Shaping an antibody Fv against ClpS

The surface that the antibody covered on ClpS, the adapter protein of the ATP-dependent Clp protease, was built around one helix and the loop that follows it. The helix presented aromatic side chains and an arginine, the loop offered backbone groups for hydrogen bonding, and a second helix added an aspartate and a tyrosine alongside. Every structure and binding effect described here was computed, and none was measured.

The target sequence: MGVMSIALPDVDREVQQRESPEHPAVWQTVVWNDPVNLMSYVVHVFRSYFGFSTDRATALMMDVHERGHAVVAEGPREQMELHAQAMHDYGLWATVRRIPR

The starting Fv: VH: DVQLQESGPSLVKPSQTLSLTCSVTGDSITSNGWSWIRKFPGNRLEYMGYVALEGDTEYNPSLKSRISITRDTSKNQYYLDLNSVTTEDTATYYCANTPLEYWGQGTLVTVSA VL: DIVLTQSPATLSVTPGNSVSLSCRASQSVYKLLHWYQQKSHESPRLLIKAASTLASGIPSRFSGSGSGTDFTLSINSVETEDFGMYFCQQGFGEPYTFGGGTKLEIK

The two are predicted to dock like this:
Amino acid sequence: MGVMSIALPDVDREVQQRESPEHPAVWQTVVWNDPVNLMSYVVHVFRSYFGFSTDRATALMMDVHERGHAVVAEGPREQMELHAQAMHDYGLWATVRRIPR
Amino acid sequence: DVQLQESGPSLVKPSQTLSLTCSVTGDSITSNGWSWIRKFPGNRLEYMGYVALEGDTEYNPSLKSRISITRDTSKNQYYLDLNSVTTEDTATYYCANTPLEYWGQGTLVTVSA
Amino acid sequence: DIVLTQSPATLSVTPGNSVSLSCRASQSVYKLLHWYQQKSHESPRLLIKAASTLASGIPSRFSGSGSGTDFTLSINSVETEDFGMYFCQQGFGEPYTFGGGTKLEIK
């Protein structure tokens, strides 16, 4: 099951750390700015899918607009990939990236 | 593997407060948003409101003066309080996660003198 | 409130035939439209999310289409376990609302 969007490798070139039981890798779902989608639509996707408050969903949407992206979730890789797929299903641009912990 | 289960009284008198509990297993109550929905006789569904992942609440405006949704993270439960009920509040009450993917079994609450 | 109008109210079908159920929104809900099934004595079950995405564990005979105001749930080759109520739900306007439902029954 592949990612259905054009994924940019906006991976912080990372510290090459191997995952271990003591230091498991943390993954993020990152939503990227998309000039096609209305800002209010993005807020409602964030609220309805993630269960965010209006305030948090709005803040994340402003990060997407102003900074070009926002981290909307962190956790295990498989879950972050499911979130990215869900964002694609709603017509948003999203990728998954790893961070060392 | 998320499971939700409603509990509370099946009969409430008019003017009293309807109070329900949703017990959540398989996920932490703070890792998601949690909703209450009710189904009236005649198959009409109404979204009542939710407690957000951050703990803030958002309510259906038609209920805002009477509804309270709270949670207890130590018990992994969240709650519905609906004040000043009338017979028009008779319904099956459901708890569910956001995005309404996992639902409890529902509990019928009858409001009757 | 955004009104979701489902039609028909009741749909009688012989198992093996295909059906389509309609949901129309009183204003655009974009893709924030979801479909649920509710059988007798069961809780609602998510079938389709985001207008057209099949939910996990749902048979591929179910599909959804539409955006904006007009949405369709299709069931290809209805099976006996598919009989029950079907609801659409929008998550764009406040409050979230449900359609009045379509009853799918054996004929």
């Amino acid at each position: 099951m592949g990612v259905m969007s054009i994924a940019l490798p906006d991976v912080d070139r990372e510290v090459q750390q191997r995952e271990s039981p003591e230091h498991p890798a943390v993954w993020q779902t990152v939503v990227w700015n998309d000039p096609v989608n209305l800002m209010s639509y993005v807020v409602h996707v964030f609220r309805s899918y993630f269960g965010f408050s209006t305030d948090r969903a709005t803040a994340l949407m402003m990060d997407v607009h102003e900074r070009g992206h926002a981290v909307v979730a962190e956790g295990p890789r498989e879950q972050m990939e499911l979130h990215a797929q869900a964002m694609h299903d709603y017509g948003l641009w999203a990728t998954v990236r790893r961070i060392p912990r | 593997d998320v499971q939700l289960q409603e509990s509370g009284p099946s009969l409430v008198k008019p003017s009293q407060t309807l109070s329900l509990t949703c017990s959540v297993t398989g996920d932490s109550i703070t890792s998601n948003g949690w909703s209450w929905i009710r189904k009236f006789p005649g198959n009409r569904l109404e979204y009542m409101g939710y407690v957000a992942l951050e703990g803030d609440t958002e309510y259906n405006p038609s209920l805002k003066s009477r509804i309270s949704i709270t949670r207890d993270t130590s018990k992994n439960q969240y709650y519905l309080d609906l004040n000043s009920v009338t017979t028009e509040d008779t319904a099956t009450y459901y708890c569910a996660n956001t995005p309404l993917e996992y639902w409890g079994q529902g509990t019928l609450v009858t409001v009757s003198a | 409130d955004i009104v979701l109008t489902q039609s028909p109210a009741t749909l009688s079908v012989t198992p093996g035939n295909s059906v389509s159920l309609s949901c129309r929104a009183s204003q655009s809900v974009y893709k924030l439209l979801h479909w649920y099934q509710q059988k007798s004595h069961e809780s609602p079950r998510l079938l389709i999310k985001a207008a057209s995405t099949l939910a996990s564990g749902i048979p591929s005979r179910f599909s959804g289409s539409g955006s904006g105001t007009d949405f369709t749930l299709s069931i290809n080759s209805v099976e006996t376990e598919d009989f029950g109520m079907y609801f659409c739900q929008q998550g764009f306007g406040e409050p979230y609302t449900f359609g009045g439902g379509t009853k799918l029954e054996i004929k």

Residues are numbered sequentially along each chain, without an antibody numbering scheme. Each candidate was built on the best design so far, called the template, and compared with it.

The first candidate carried heavy-chain p.Leu53Phe/p.Glu54Pro, in CDR-H2. Leu53 had rested against target Gly51 and shared a backbone hydrogen bond with it, while Glu54 had touched target Phe52 and Arg56 and bonded to the backbone of Ser53. The pair was expected to hurt badly, and the binder could no longer be placed reliably. Proline restricts the backbone and lacks an amide hydrogen, which may have upset the pairing of the two loops, though the bulkier phenylalanine could also have been responsible.

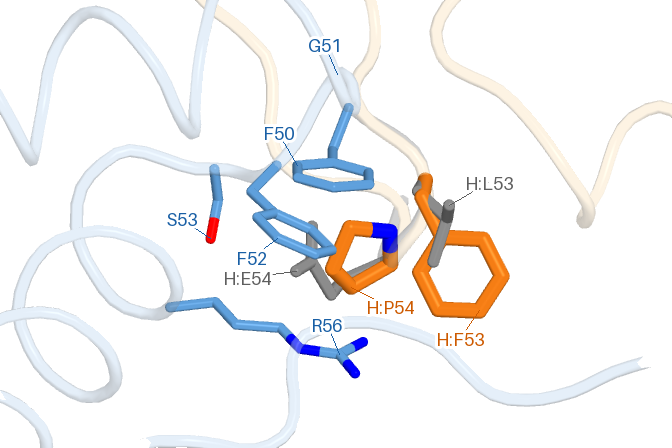
Heavy-chain p.Leu53Phe/p.Glu54Pro laid onto the template's pose near target Gly51, Phe52, Ser53 and Arg56, with old side chains gray, new ones orange and target residues blue. Dashes in these pictures mark polar contacts in a single prediction; the text follows the consensus of the predictions, so the two can differ.

Next came heavy-chain p.Gly33Arg with light-chain p.Gly91Ala. The CDR-H1 glycine had only grazed target Phe50 and Gly51, and the CDR-L3 glycine lay just within reach of target His44 and Ser48. By the model, this candidate was far less likely to bind. No dependable pose emerged. A glycine with little contact can still matter by leaving room or allowing a tight turn, and either might have been lost here.

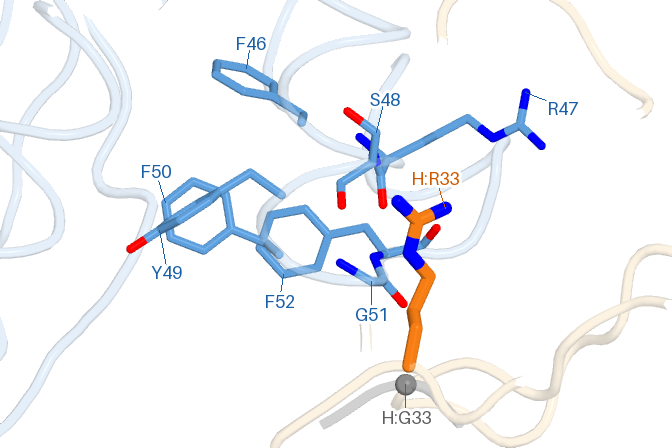
Heavy-chain p.Gly33Arg laid onto the template's pose beside target Phe50 and Gly51.

Light-chain p.Ala50Ser added a hydroxyl to a CDR-L2 residue that sat against target Asp89 and Tyr90. This was expected to hurt severely. Serine kept only the Tyr90 contact, light-chain Lys31 lost its hydrogen bond to the Asp89 backbone, and light-chain His34 came away from Tyr90. The site probably suited a small nonpolar group, with the hydroxyl finding no partner to repay its burial.

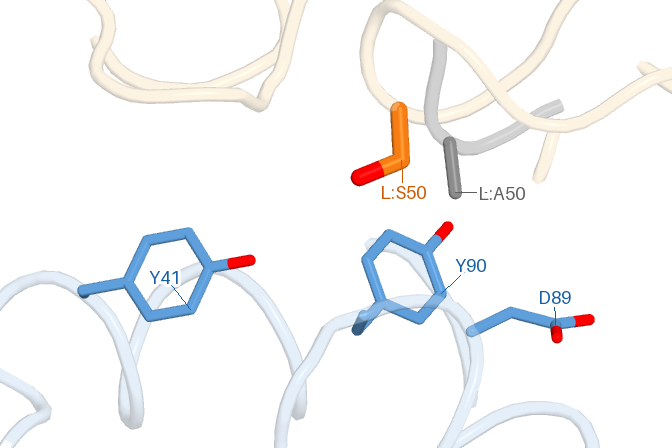
Light-chain p.Ala50Ser with target Tyr41, Asp89 and Tyr90.

Heavy-chain p.Tyr50Asn was then combined with light-chain p.Leu32Phe. The tyrosine, in CDR-H2, had hydrogen-bonded to target Arg47 and the Phe52 backbone; the leucine, in CDR-L1, had nestled among target Tyr41, His44, Val45 and Tyr90. The result was less likely to bind, by the model. Phenylalanine kept the leucine's neighbours, but asparagine made no lasting target contact. Heavy-chain Glu58 also lost its bond to the target Thr54 backbone and light-chain His34 left Tyr90, although heavy-chain Glu54 settled against target Ser53. Asparagine's short reach was a plausible cause, but crowding by the new ring could not be excluded.

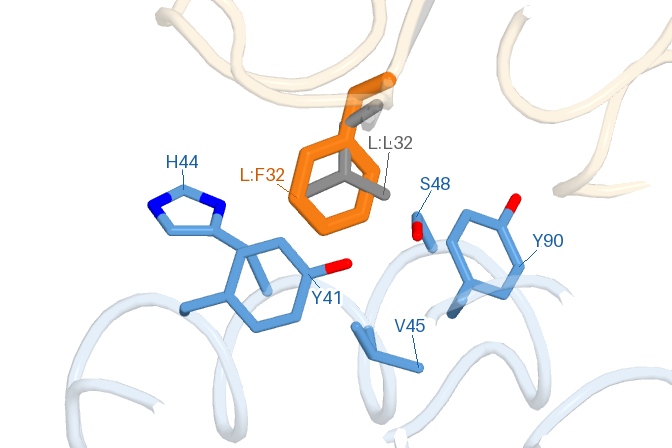
Light-chain p.Leu32Phe among target Tyr41, His44, Val45 and Tyr90.

Light-chain p.Leu32Asp changed that same leucine alone, in its niche of target Tyr41, His44, Val45 and Tyr90. The model made binding much less likely. Aspartate formed a hydrogen bond to target Ser48, yet of the old neighbours it held only Tyr90. The bonds from light-chain Lys31 and heavy-chain Glu58 to the target backbone disappeared too. One new hydrogen bond seemingly could not pay for putting a charge in a largely hydrophobic hollow.

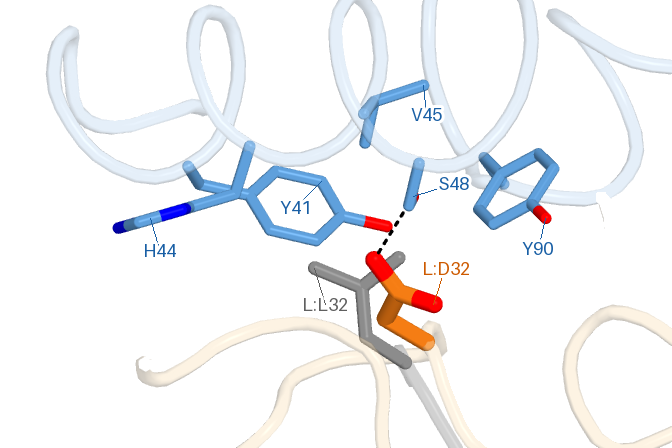
Light-chain p.Leu32Asp with target Tyr41, His44, Val45, Ser48 and Tyr90.

Another candidate joined heavy-chain p.Ala52Met to light-chain p.Tyr30Gln. Ala52 had lain against target Ser53, and Tyr30, in CDR-L1, against target Leu38 and Tyr41. Together the substitutions were expected to do serious harm, and the position of the binder became uncertain. Methionine may have been too long for the space beside the target loop, while glutamine gave up an aromatic surface; their effects could not be separated.

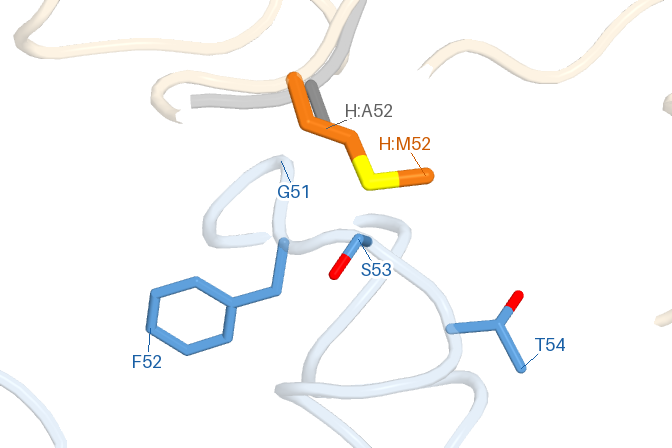
Heavy-chain p.Ala52Met laid onto the template's pose near target Gly51, Phe52, Ser53 and Thr54.

Heavy-chain p.Asp56Asn came with light-chain p.Leu32Gln. Asp56, in CDR-H2, had touched target Ser53 and sat close to the like charge of target Asp55, while Leu32 occupied the hollow beside Val45. This Fv was far less likely to bind, by the model, and had no trustworthy pose. Any relief of charge repulsion went unrewarded. Given the aspartate result, a polar group at light-chain position 32 was the likelier culprit.

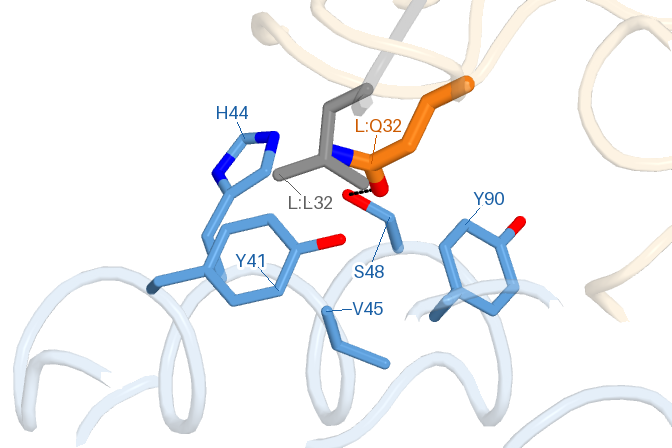
Light-chain p.Leu32Gln with target Tyr41, His44, Val45 and Tyr90.

In CDR-H3, heavy-chain p.Thr98Ile replaced a threonine that leaned on target Ser48 and Gly51. The substitution was expected to help, and the candidate became the template. Isoleucine touched the same residues, so the contacts alone did not explain the gain. It kept the branched shape of threonine while exchanging a hydroxyl for hydrocarbon, which perhaps filled the space at the end of the helix more snugly.

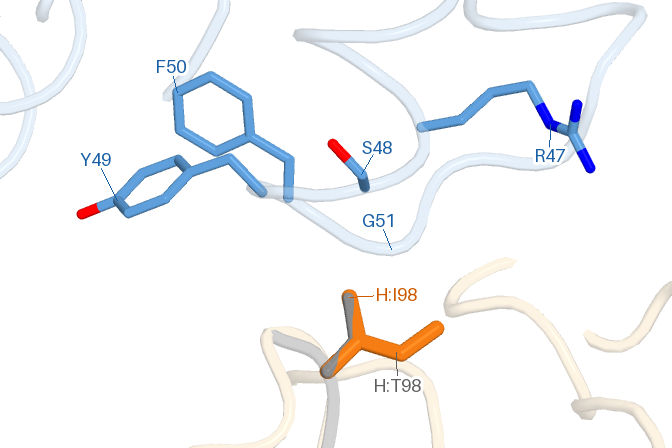
Heavy-chain p.Thr98Ile next to target Ser48 and Gly51.

Heavy-chain p.Glu54Trp was tried with light-chain p.Thr53Asp. Glu54 had contacted target Phe52, Arg56 and the Ser53 backbone; Thr53, in CDR-L2, had pressed against target Asp89 and hydrogen-bonded to it. The model expected them to hurt greatly and could not settle on a pose. Both offered possible reasons: tryptophan removed an acid near Arg56 and added bulk, and aspartate put a negative charge beside Asp89.

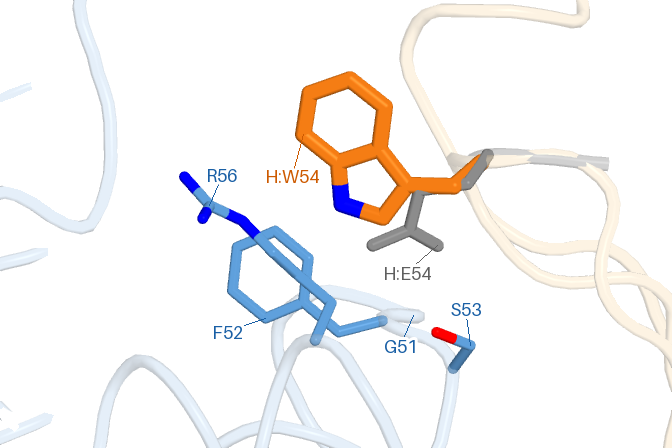
Heavy-chain p.Glu54Trp laid onto the template's pose near target Phe52, Ser53 and Arg56.

Heavy-chain p.Pro99Arg altered a CDR-H3 proline that rested on target Tyr49. Binding was about as likely as before, by the model, and the template stayed unchanged. Arginine kept the contact and added a hydrogen bond to the Tyr49 backbone, while heavy-chain Leu53 closed against target Gly51. The new bond may merely have offset the cost of exchanging a rigid residue for a flexible one.

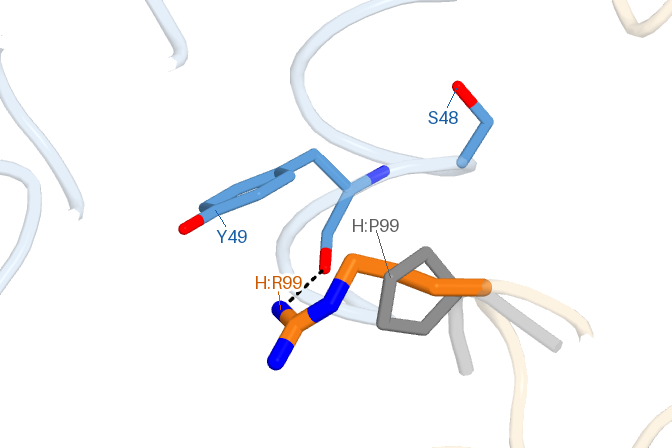
Heavy-chain p.Pro99Arg beside target Ser48 and Tyr49.

Light-chain p.Phe92Tyr concerned a CDR-L3 residue that lay against target His44 and bonded to it through its own backbone. It was expected neither to help nor to hurt, and was not kept. Tyrosine reproduced both interactions, and its hydroxyl apparently found nothing to do.

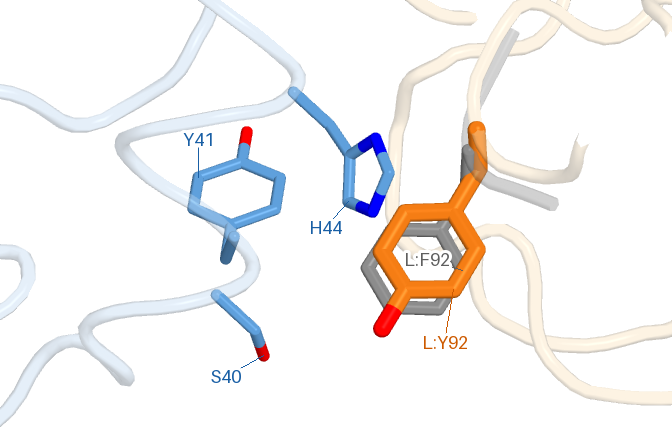
Light-chain p.Phe92Tyr near target Ser40, Tyr41 and His44.

Farther along that loop, light-chain p.Glu94Asp shortened an acid that formed a salt bridge with target Arg47. By the model this candidate was more likely to bind, and it took over as the template. The salt bridge survived, and heavy-chain Ala52 gained contact with target Phe52. A shorter side chain has less freedom to lose on pairing, so it may have held the arginine at lower cost.

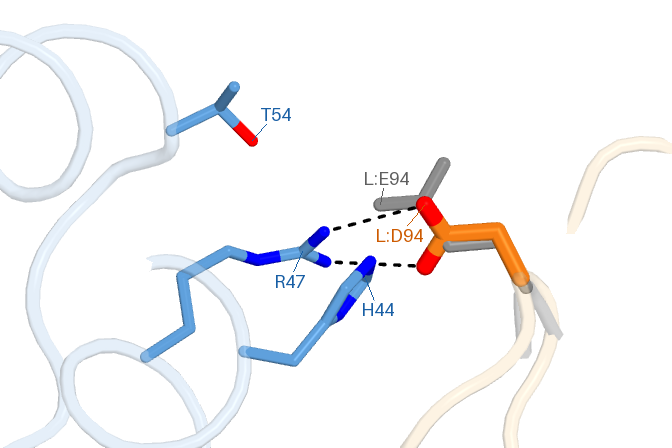
Light-chain p.Glu94Asp with target His44, Arg47 and Thr54.

Heavy-chain p.Pro99Arg then returned alongside light-chain p.Tyr96Trp. The proline still rested on target Tyr49, and the CDR-L3 tyrosine only brushed target Arg47 and Ser48. The combination was expected to help, and both substitutions entered the template. Arginine again bonded to the Tyr49 backbone, while tryptophan lay against Arg47 and Ser48 and hydrogen-bonded to target His44. The backbone of light-chain Gly91 also gained a bond to His44, and heavy-chain Glu58 picked up a salt bridge to Arg47. Since arginine alone had been neutral on an earlier template, the larger ring probably contributed, though tryptophan was never tested by itself.

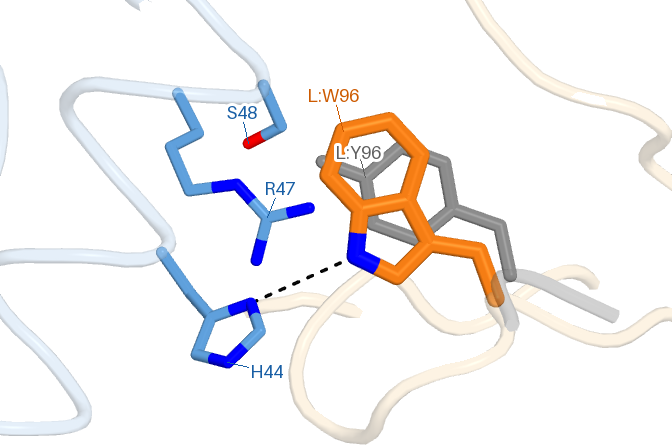
Light-chain p.Tyr96Trp with target His44, Arg47 and Ser48.

Heavy-chain p.Arg99Tyr exchanged the arginine that lay along target Tyr49 and bonded to its backbone. Binding became far less likely, by the model. Tyrosine scarcely met target Ser48 and Tyr49, light-chain Ala50 lost touch with target Asp89, and light-chain Gly91 lost its bond to His44. Since proline had served without a hydrogen bond, the trouble was probably a broad, stiff ring that could not settle where either predecessor had.

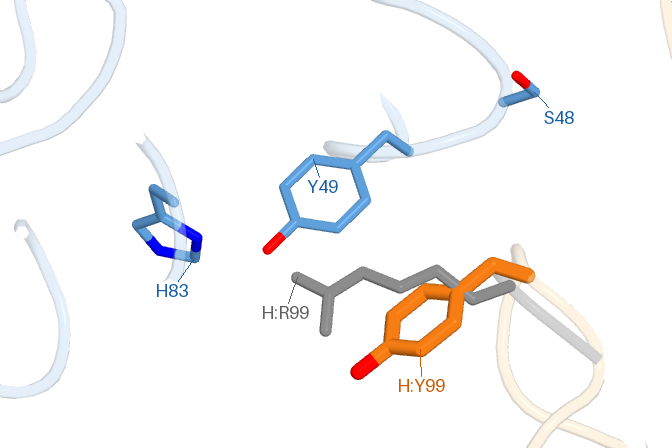
Heavy-chain p.Arg99Tyr near target Ser48, Tyr49 and His83.

Light-chain p.Tyr30Glu replaced the ring that covered target Leu38 and Tyr41. The expected effect was negligible, and the template was retained. Glutamate kept only the Tyr41 contact, and light-chain Phe92 no longer lay against target His44. This edge of the interface seemed tolerant, which cast more suspicion on methionine in the earlier heavy-chain p.Ala52Met and light-chain p.Tyr30Gln pair.

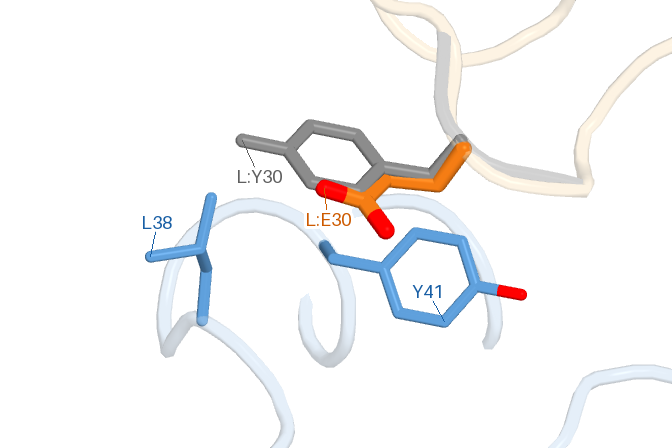
Light-chain p.Tyr30Glu beside target Leu38 and Tyr41.

The best design thus carried heavy-chain p.Thr98Ile/p.Pro99Arg and light-chain p.Glu94Asp/p.Tyr96Trp. By the model, it was far more likely to bind than the starting Fv, and its interface was predicted with confidence.

Its sequence: VH: DVQLQESGPSLVKPSQTLSLTCSVTGDSITSNGWSWIRKFPGNRLEYMGYVALEGDTEYNPSLKSRISITRDTSKNQYYLDLNSVTTEDTATYYCANIRLEYWGQGTLVTVSA VL: DIVLTQSPATLSVTPGNSVSLSCRASQSVYKLLHWYQQKSHESPRLLIKAASTLASGIPSRFSGSGSGTDFTLSINSVETEDFGMYFCQQGFGDPWTFGGGTKLEIK

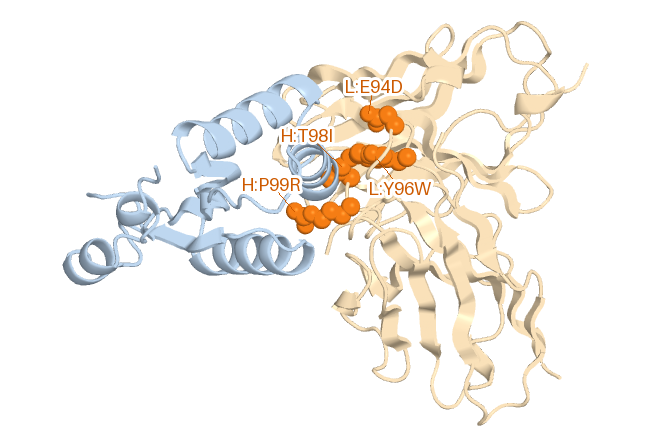
The whole final complex, with the target pale blue, the binder pale orange and side chains that differ from the start shown as orange spheres.

Overall, the predictions favored a hydrophobic side chain, leucine, at light-chain position 32 for the hollow of target Tyr41, His44, Val45 and Tyr90, with a small nonpolar alanine at light-chain position 50 beside it. Target Arg47 was best served by light-chain Asp94 and Trp96 together with heavy-chain Glu58 and Tyr50. At the end of the helix, the model preferred isoleucine at heavy-chain position 98 and accepted arginine or proline at 99. Light-chain position 92 took phenylalanine or tyrosine, and position 30 tolerated glutamate. The predictions argued against polar groups at light-chain positions 32 and 50 and against tyrosine at heavy-chain position 99. Less certainly, because those substitutions came in pairs, they also discouraged an acid facing target Asp89, replacement of heavy-chain Gly33 or light-chain Gly91, and bulk or proline where CDR-H2 met the target loop.